# Mutations in a minibinder against a Corynebacterium cupin

The target was a cupin from Corynebacterium.

Target sequence: MDNLDTKARDLLAKAINSAHGRAAKIIINEGHLRQTAIALAKGTETSEHNAPKCESVLVLMGEIAIGDAIVGEGEFFVPDADRRTVTANEHSVYLLTTVV

Starting minibinder sequence: SIEALIAAATKEFARALGQLKDIHIWFLAKGLLKMADEVEAKLDSWAASYKEAVAEARKTGDEGAFRKFFTKMMKEIRKFLREQQKKVKENQ

Backbone model:
Amino acid sequence: MDNLDTKARDLLAKAINSAHGRAAKIIINEGHLRQTAIALAKGTETSEHNAPKCESVLVLMGEIAIGDAIVGEGEFFVPDADRRTVTANEHSVYLLTTVV
Amino acid sequence: SIEALIAAATKEFARALGQLKDIHIWFLAKGLLKMADEVEAKLDSWAASYKEAVAEARKTGDEGAFRKFFTKMMKEIRKFLREQQKKVKENQ
């Protein structure tokens, strides 16, 4: 049985062991719907220039800052289309949902 | 010192690879999987080459050889990064 908690823990281990503090994996690739799991080691800050527009962000583990919003475990955030830097306040994993 | 050189280079390397990984994630999120695969392959290749170069530099102590390698590699990485940033803009 696969579950999201096990996948998130494995992905976070990869992020922590990388030079850049990041790991990512496609979770859903169906029709126009995409869900990408992203792990960030604590202190990692993503580039705002390369931030994808997305429909929602759901935090599975840890806590991230997206612009002015602080989003913790079990919380979700619906961005209003602006590009935003994501900063990992703790070792974190989130699901990025996009429609393509 | 060789260790001070490696530490400075590693910081610059990690920052550049981080930018490319952010683009890799962008391509995944947009379902541009062929472009995502290309970026991931480059990231893996440069990480492996850098690891080997660091090991060689520690073994030999040859700062000049390491600087020459690192300068050449960073030129390639920055060129590829600019190309990928252009693709991101083109595929918005």
């Amino acid at each position: 049985m696969d579950n999201l908690d096990t996948k998130a823990r494995d992905l976070l281990a990869k992020a922590i062991n990388s030079a850049h503090g990041r790991a990512a994996k496609i979770i859903i690739n169906e029709g126009h719907l995409r869900q990408t799991a992203i792990a960030l080691a604590k202190g990692t800050e993503t580039s705002e220039h390369n931030a994808p527009k997305c429909e929602s962000v759901l935090v599975l583990m840890g806590e991230i800052a997206i612009g002015d919003a602080i989003v913790g475990e079990g919380e979700f955030f619906v961005p209003d289309a602006d590009r935003r830097t994501v900063t990992a306040n703790e070792h974190s994993v989130y699901l990025l949902t996009t429609v393509v | 010192s060789i260790e001070a050189l490696i530490a400075a280079a590693t910081k610059e390397f990690a920052r550049a690879l981080g930018q490319l990984k952010d683009i890799h994630i962008w391509f995944l999120a947009k379902g541009l999987l062929k472009m995502a695969d290309e970026v991931e392959a480059k990231l893996d290749s440069w990480a492996a080459s850098y690891k080997e170069a660091v090991a060689e530099a520690r073994k030999t102590g040859d700062e000049g050889a390491f600087r020459k390698f690192f300068t050449k590699m960073m030129k390639e990485i920055r060129k590829f990064l600019r190309e990928q940033q252009k693709k991101v803009k083109e595929n918005q």

All structures and outcomes here came from computational predictions, not from measurements of binding.

## Trial 1: L33E

L33E was predicted to bind far worse than the starting design. On the binder's second helix, L33 had only grazed target N29, whereas the glutamate hydrogen-bonded to N29 and lay against target I26. Placing a charge beside that hydrophobic side chain may have cost more than the hydrogen bond returned. The starting design remained the current lead.

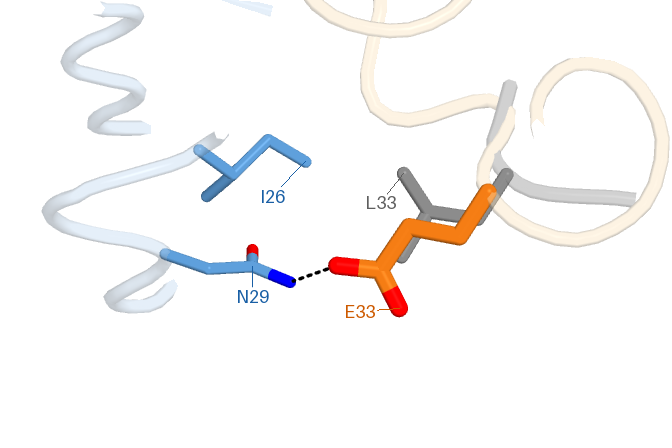
L33E beside target I26 and N29, with the old side chain in gray, the new one in orange and target residues in blue. The close-ups each come from a single predicted structure, whose polar contacts are dashed; a bond that most other predictions lack is treated as absent in the text.

## Trial 2: Q19R+K21R

Predicted affinity hardly moved with Q19R+K21R, and the pair was not kept. Both positions lay on the binder's first helix. R19 stayed at the fringe of target N50, as the glutamine had. R21 kept the lysine's contacts with target H20 and R22 but lost A23, while binder L28 gained a contact with target K25.

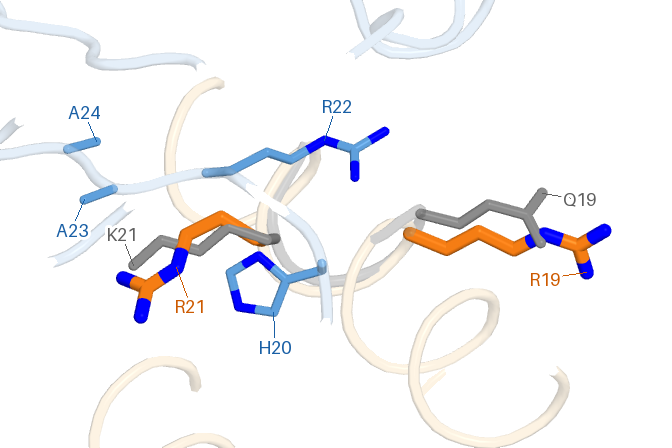
Q19R+K21R with target H20, R22, A23 and A24.

## Trial 3: D22Y

D22Y was predicted to be strongly deleterious and was discarded. From the first helix, D22 had formed a salt bridge with target R22, rested against T46 and hydrogen-bonded to the backbone of S47. The tyrosine variant could not be placed reliably on the target. A bulky, neutral ring probably could not replace a short carboxylate among these polar partners.

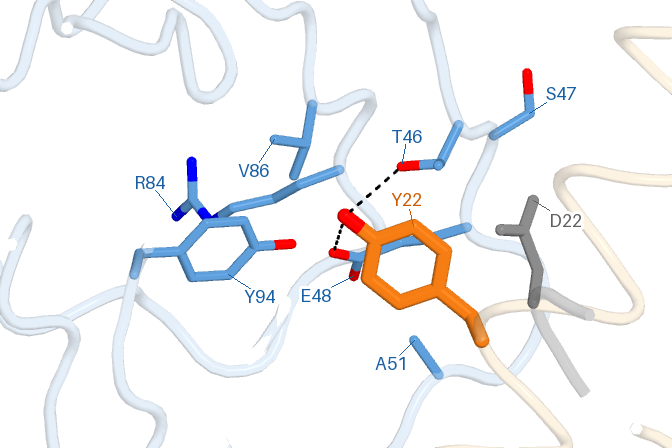
D22Y with target residues including T46, S47, E48 and A51.

## Trial 4: G18H+A29V

With G18H+A29V, predicted affinity fell steeply, and the current lead was unchanged. On the first helix, G18 had skirted target H20 and R22, while A29 had sat against target P52 and hydrogen-bonded through its backbone to T98. No dependable bound structure emerged for the variant. Either larger side chain might have crowded the interface, but their effects could not be separated.

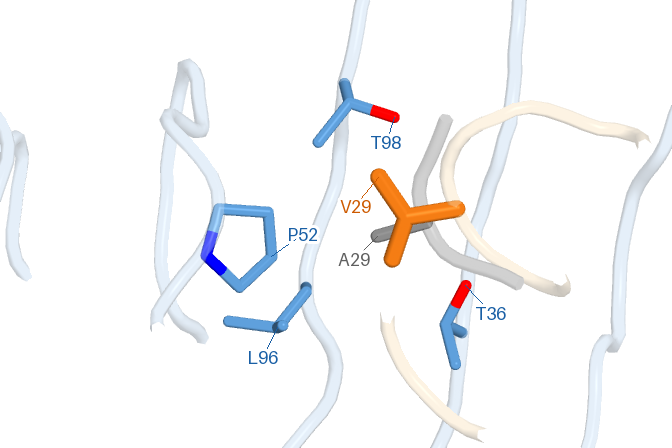
A29V with target T36, P52, L96 and T98.

## Trial 5: D22G

The D22G variant was predicted to bind far worse and was dropped. Glycine removed the carboxylate that had engaged target R22 and the S47 backbone, and the binder's placement became uncertain. Glycine can also loosen a helix, but since both a large and a tiny replacement fared badly, loss of the aspartate's interactions was the simplest explanation.

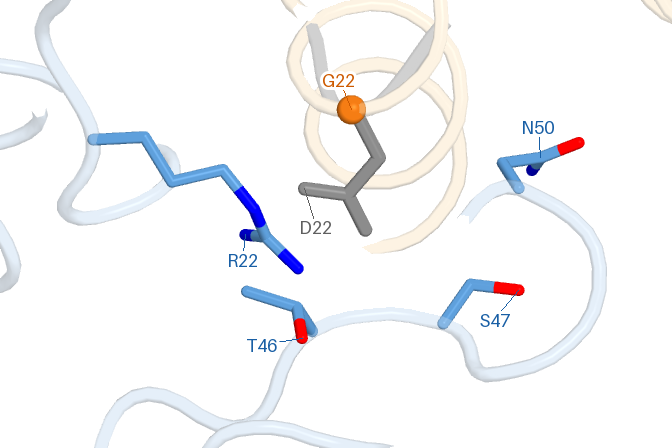
D22G laid onto the earlier design's pose, with target R22, T46, S47 and N50.

## Trial 6: H24E

Predicted affinity rose with H24E, and this variant became the current lead. Neither histidine nor glutamate at this first-helix position touched the target consistently, and the one change elsewhere was that binder A14 lost contact with target A19. The contacts did not explain the gain, though an effect on the binder's charge or helix stability was possible.

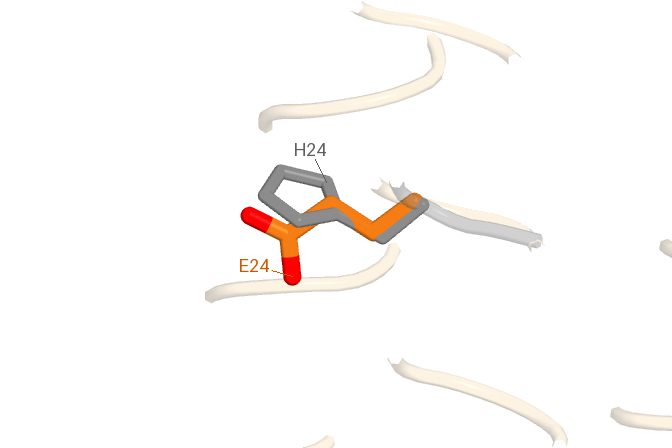
H24E, with no target residue near enough to be drawn.

## Trial 7: Q19E

Added to the H24E design, Q19E was predicted to be neutral and was not retained. Glutamine and glutamate both just brushed target N50, so the new charge apparently found no firm partner in this background.

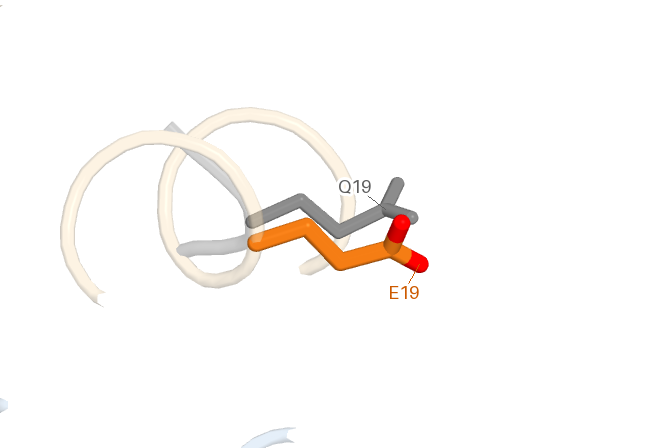
Q19E, with no target residue near enough to be drawn.

## Trial 8: L28W

L28W sharply lowered predicted affinity, so leucine stayed. On the first helix, L28 had fitted against target A24 and T36. Tryptophan kept A24 but met I26 in place of T36, and farther along the helix, binder A14 replaced F13 against target A19. These shifts suggested that the indole was too large for the leucine's place on the target's strands and disturbed the seating of the helix.

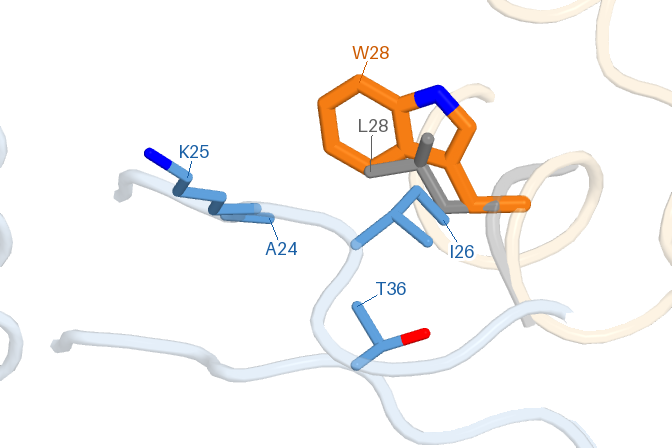
L28W with target A24, K25, I26 and T36.

## Trial 9: K21A

K21A was predicted to be beneficial and joined H24E in the current lead. Alanine still touched target H20 and R22, though no longer A23. Elsewhere, binder A14 regained target A19, binder L28 reached target K25, and binder E40 formed a salt bridge with target K14.

Removing a long, positive side chain from beside target R22 may have eased repulsion and let the helix settle. That would fit the neutral result of Q19R+K21R, which also gained the K25 contact but kept the positive charge.

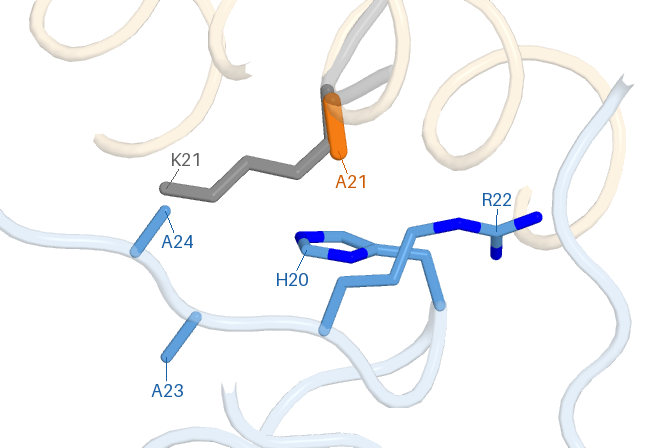
K21A with target H20, R22, A23 and A24.

## Trial 10: A47E

A47E left predicted affinity about where it was and was not carried forward. On the second helix, A47 had made no lasting contact with the target. Glutamate reached target S18 and A19 and hydrogen-bonded to the A19 backbone. The cost of ordering a flexible side chain and stripping away its water may have cancelled these additions.

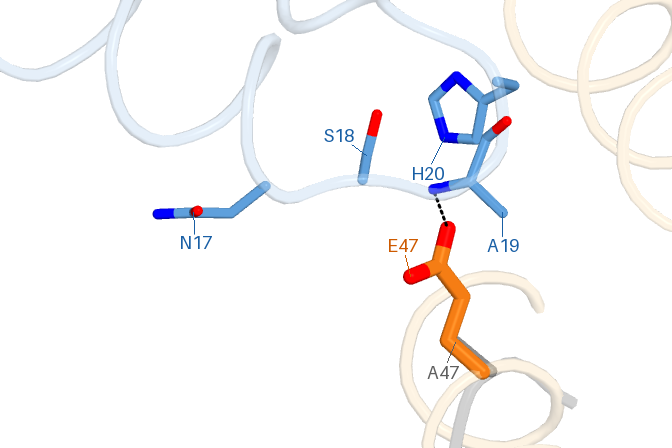
A47E with target N17, S18, A19 and H20.

## Trial 11: Q19E

On the K21A+H24E design, Q19E was again predicted to be neutral, and the current lead stood. This time the glutamate turned a marginal contact with target N50 into a hydrogen bond, and binder D22 settled against target S47. Neither contact brought an evident advantage, perhaps because water competes well for such polar groups.

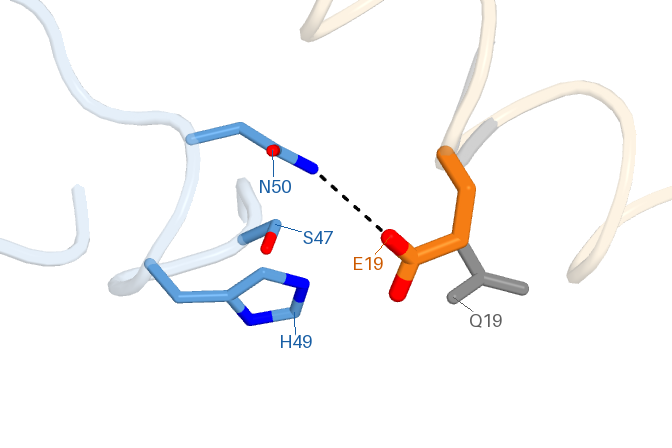
Q19E with target S47, H49 and N50.

## Trial 12: Q19M+V88I

Q19M+V88I was predicted to bind about as well as the current lead and was set aside. Methionine gave up the glutamine's slight contact with target N50, while isoleucine on the binder's third helix met N50 more fully than valine had. The two changes might have offset each other, or each might have mattered little.

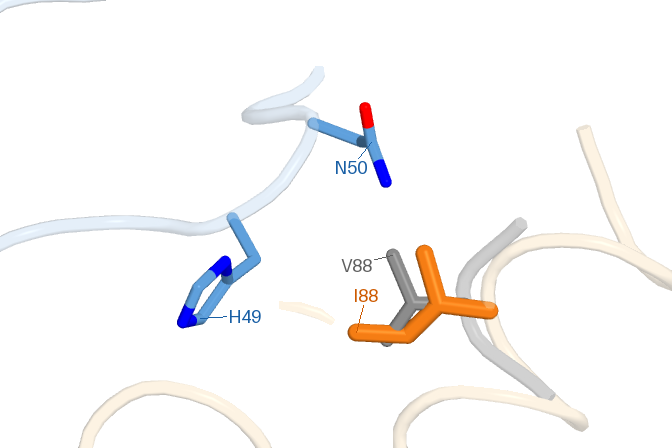
V88I with target H49 and N50.

## Trial 13: F13I+A29E

A large fall in predicted affinity followed F13I+A29E, and neither mutation was kept. On the first helix, I13 lost the phenylalanine's contact with target A19. E29 touched target P52 and L96 but lacked the alanine's backbone hydrogen bond to T98. A new salt bridge from binder D44 to target K14 and packing of binder D22 against target S47 did not compensate. The lost contacts or a charge among hydrophobic residues could have been responsible, but neither mutation was tested alone.

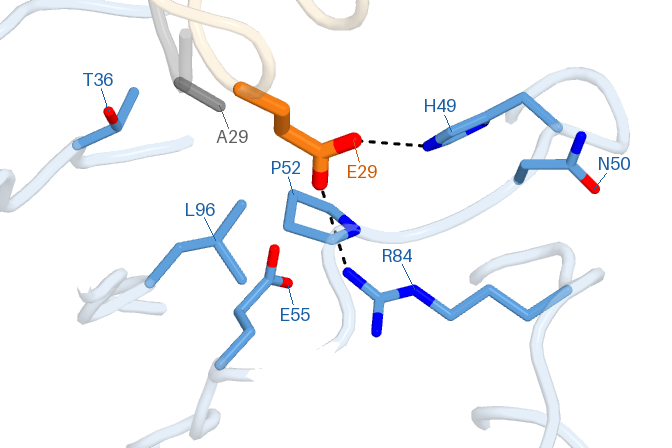
A29E with target residues including T36, P52 and L96.

## Trial 14: F13Y+A29G

F13Y+A29G was predicted to be neutral, leaving the current lead in place. Tyrosine preserved the contact with target A19, and glycine kept the backbone hydrogen bond to target T98 while losing P52. Binder W26 traded target P52 for H49, and binder L33 came against target N29. Compared with F13I+A29E, this suggested that an aromatic residue at 13 together with a small one at 29 was enough to maintain the fit.

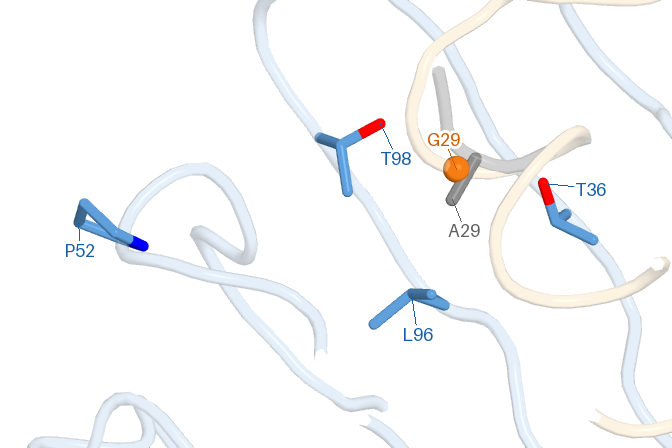
A29G with target T36, P52, L96 and T98.

## Trial 15: Q19E+W26F

Q19E+W26F was predicted to bind better, and both mutations entered the current lead. On the first helix, W26 had lain against target N50 and P52, whereas the smaller phenylalanine touched only P52. E19 hydrogen-bonded to target H49 and N50, where glutamine had only grazed N50. Binder D22 added a hydrogen bond to target S47, and the binder's terminal Q92 met target R83.

Q19E alone had been neutral on the same design, so the gain appeared to need W26F, by itself or in concert with the glutamate. The smaller ring may have left room for the neighboring polar groups to pair up.

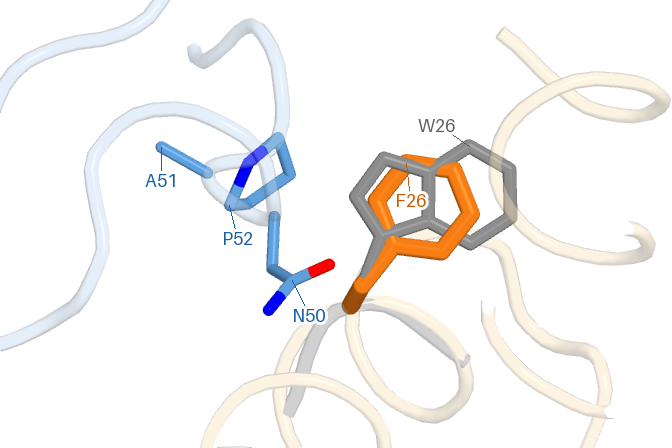
W26F with target N50, A51 and P52.

## Trial 16: A14D+F26H

Predicted affinity fell with A14D+F26H, and the pair was rejected. On the first helix, D14 touched target A19 as alanine had. H26 kept the contact with target P52 and added a hydrogen bond to the N50 backbone. Both mutations put more polar groups against nonpolar target side chains, a plausible cost that could not be assigned to either one.

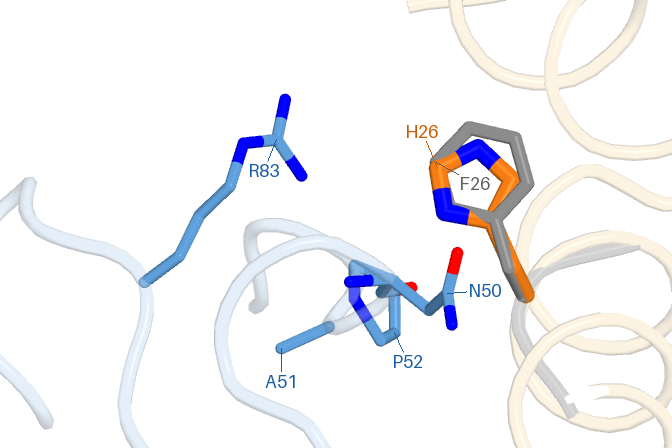
F26H with target N50, A51, P52 and R83.

## Trial 17: I25P+L33K

I25P+L33K was predicted to be severely deleterious and went no further. Proline retained the isoleucine's contacts with target A24 and I38, while K33 lost the leucine's faint contact with target N29. Binder A29 moved against target T98, but binder E19 lost its hydrogen bonds to target H49 and N50, and binder D22 lost one to target S47. Proline lacks a backbone NH and may have distorted the first helix, although the lysine could also have contributed.

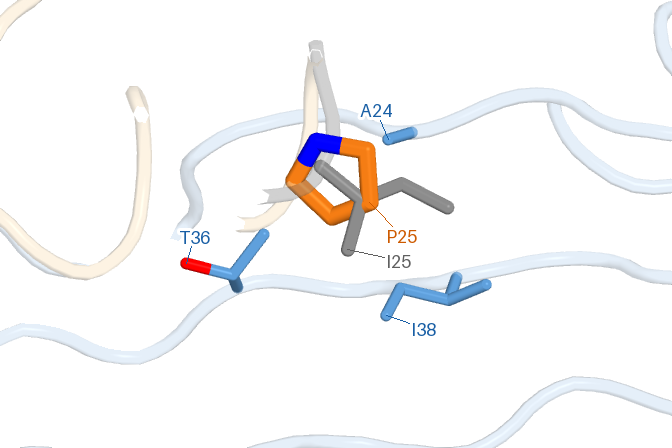
I25P with target A24, T36 and I38.

## Trial 18: F26E

The F26E variant was predicted to bind worse, so phenylalanine was retained. Glutamate lost the packing against target P52 and only skimmed H49, N50 and R83. Binder D22 exchanged a hydrogen bond to target S47 for simple packing, and binder Q92 no longer lay against target R83. A charged side chain seemed a poor substitute for a nonpolar surface over the proline ring.

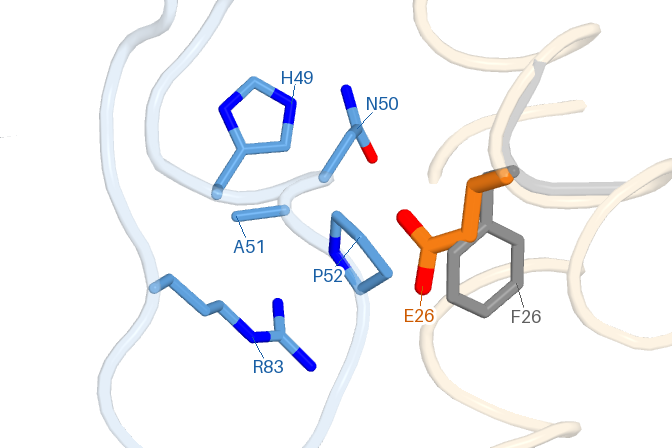
F26E with target H49, N50, A51, P52 and R83.

## Trial 19: F26M

F26M made little difference to predicted affinity and was not adopted. Methionine covered target P52 as phenylalanine had and also touched N50, while binder Q92 gained a hydrogen bond to the backbone of target A51. Position 26 therefore appeared to need a hydrophobic side chain, but not necessarily an aromatic one.

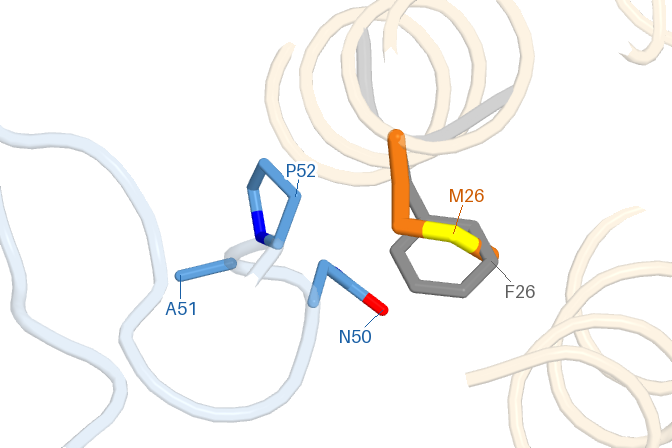
F26M with target N50, A51 and P52.

## Q19E+K21A+H24E+W26F

The best design overall carried Q19E+K21A+H24E+W26F. It was predicted to bind far better than the starting design, and its interface was modelled with confidence.

Final sequence: SIEALIAAATKEFARALGELADIEIFFLAKGLLKMADEVEAKLDSWAASYKEAVAEARKTGDEGAFRKFFTKMMKEIRKFLREQQKKVKENQ

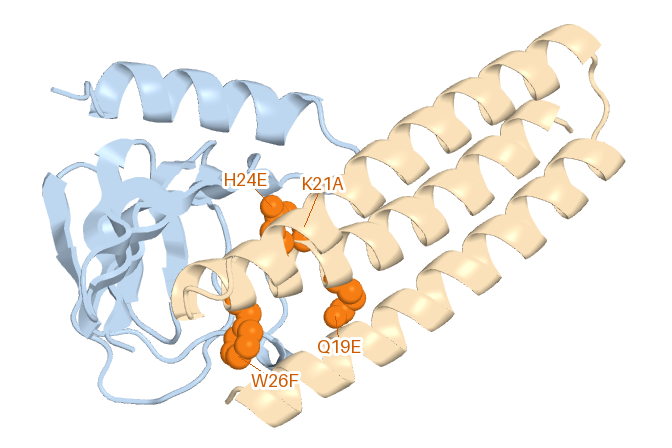
The whole final complex, with the target in pale blue, the binder in pale orange and the side chains that differ from the start as orange spheres.

## What the predictions favored

The binder's first helix carried most of the interface. The predictions favored aspartate at 22, paired with target R22 and hydrogen-bonded to S47, and alanine rather than a long, positive residue at 21. Position 26 did best with a moderately sized hydrophobic side chain, phenylalanine or methionine, against target P52. Binder I25 and L28 supplied aliphatic packing across target A24, T36 and I38. Designs that held up also had an aromatic residue at 13 against target A19, and alanine or glycine at 29, whose backbone bonded to target T98, although these two positions were only changed in paired mutations.

Glutamate at binder position 24 was favored without any steady contact. Glutamate at 19 bonded to target H49 and N50 in the final design, but offered no predicted gain alone. Beyond the first helix, binder E40 and Q92 engaged target K14 and R83, respectively.

On the binder, the predictions disfavored replacing D22, enlarging L28 to tryptophan, and placing glutamate at 26 or 33. Pairs that included a larger residue at 29 or a proline at 25 also fared very poorly. Extra hydrogen bonds often brought no predicted benefit, and were no substitute for well-fitted nonpolar contacts along the first helix.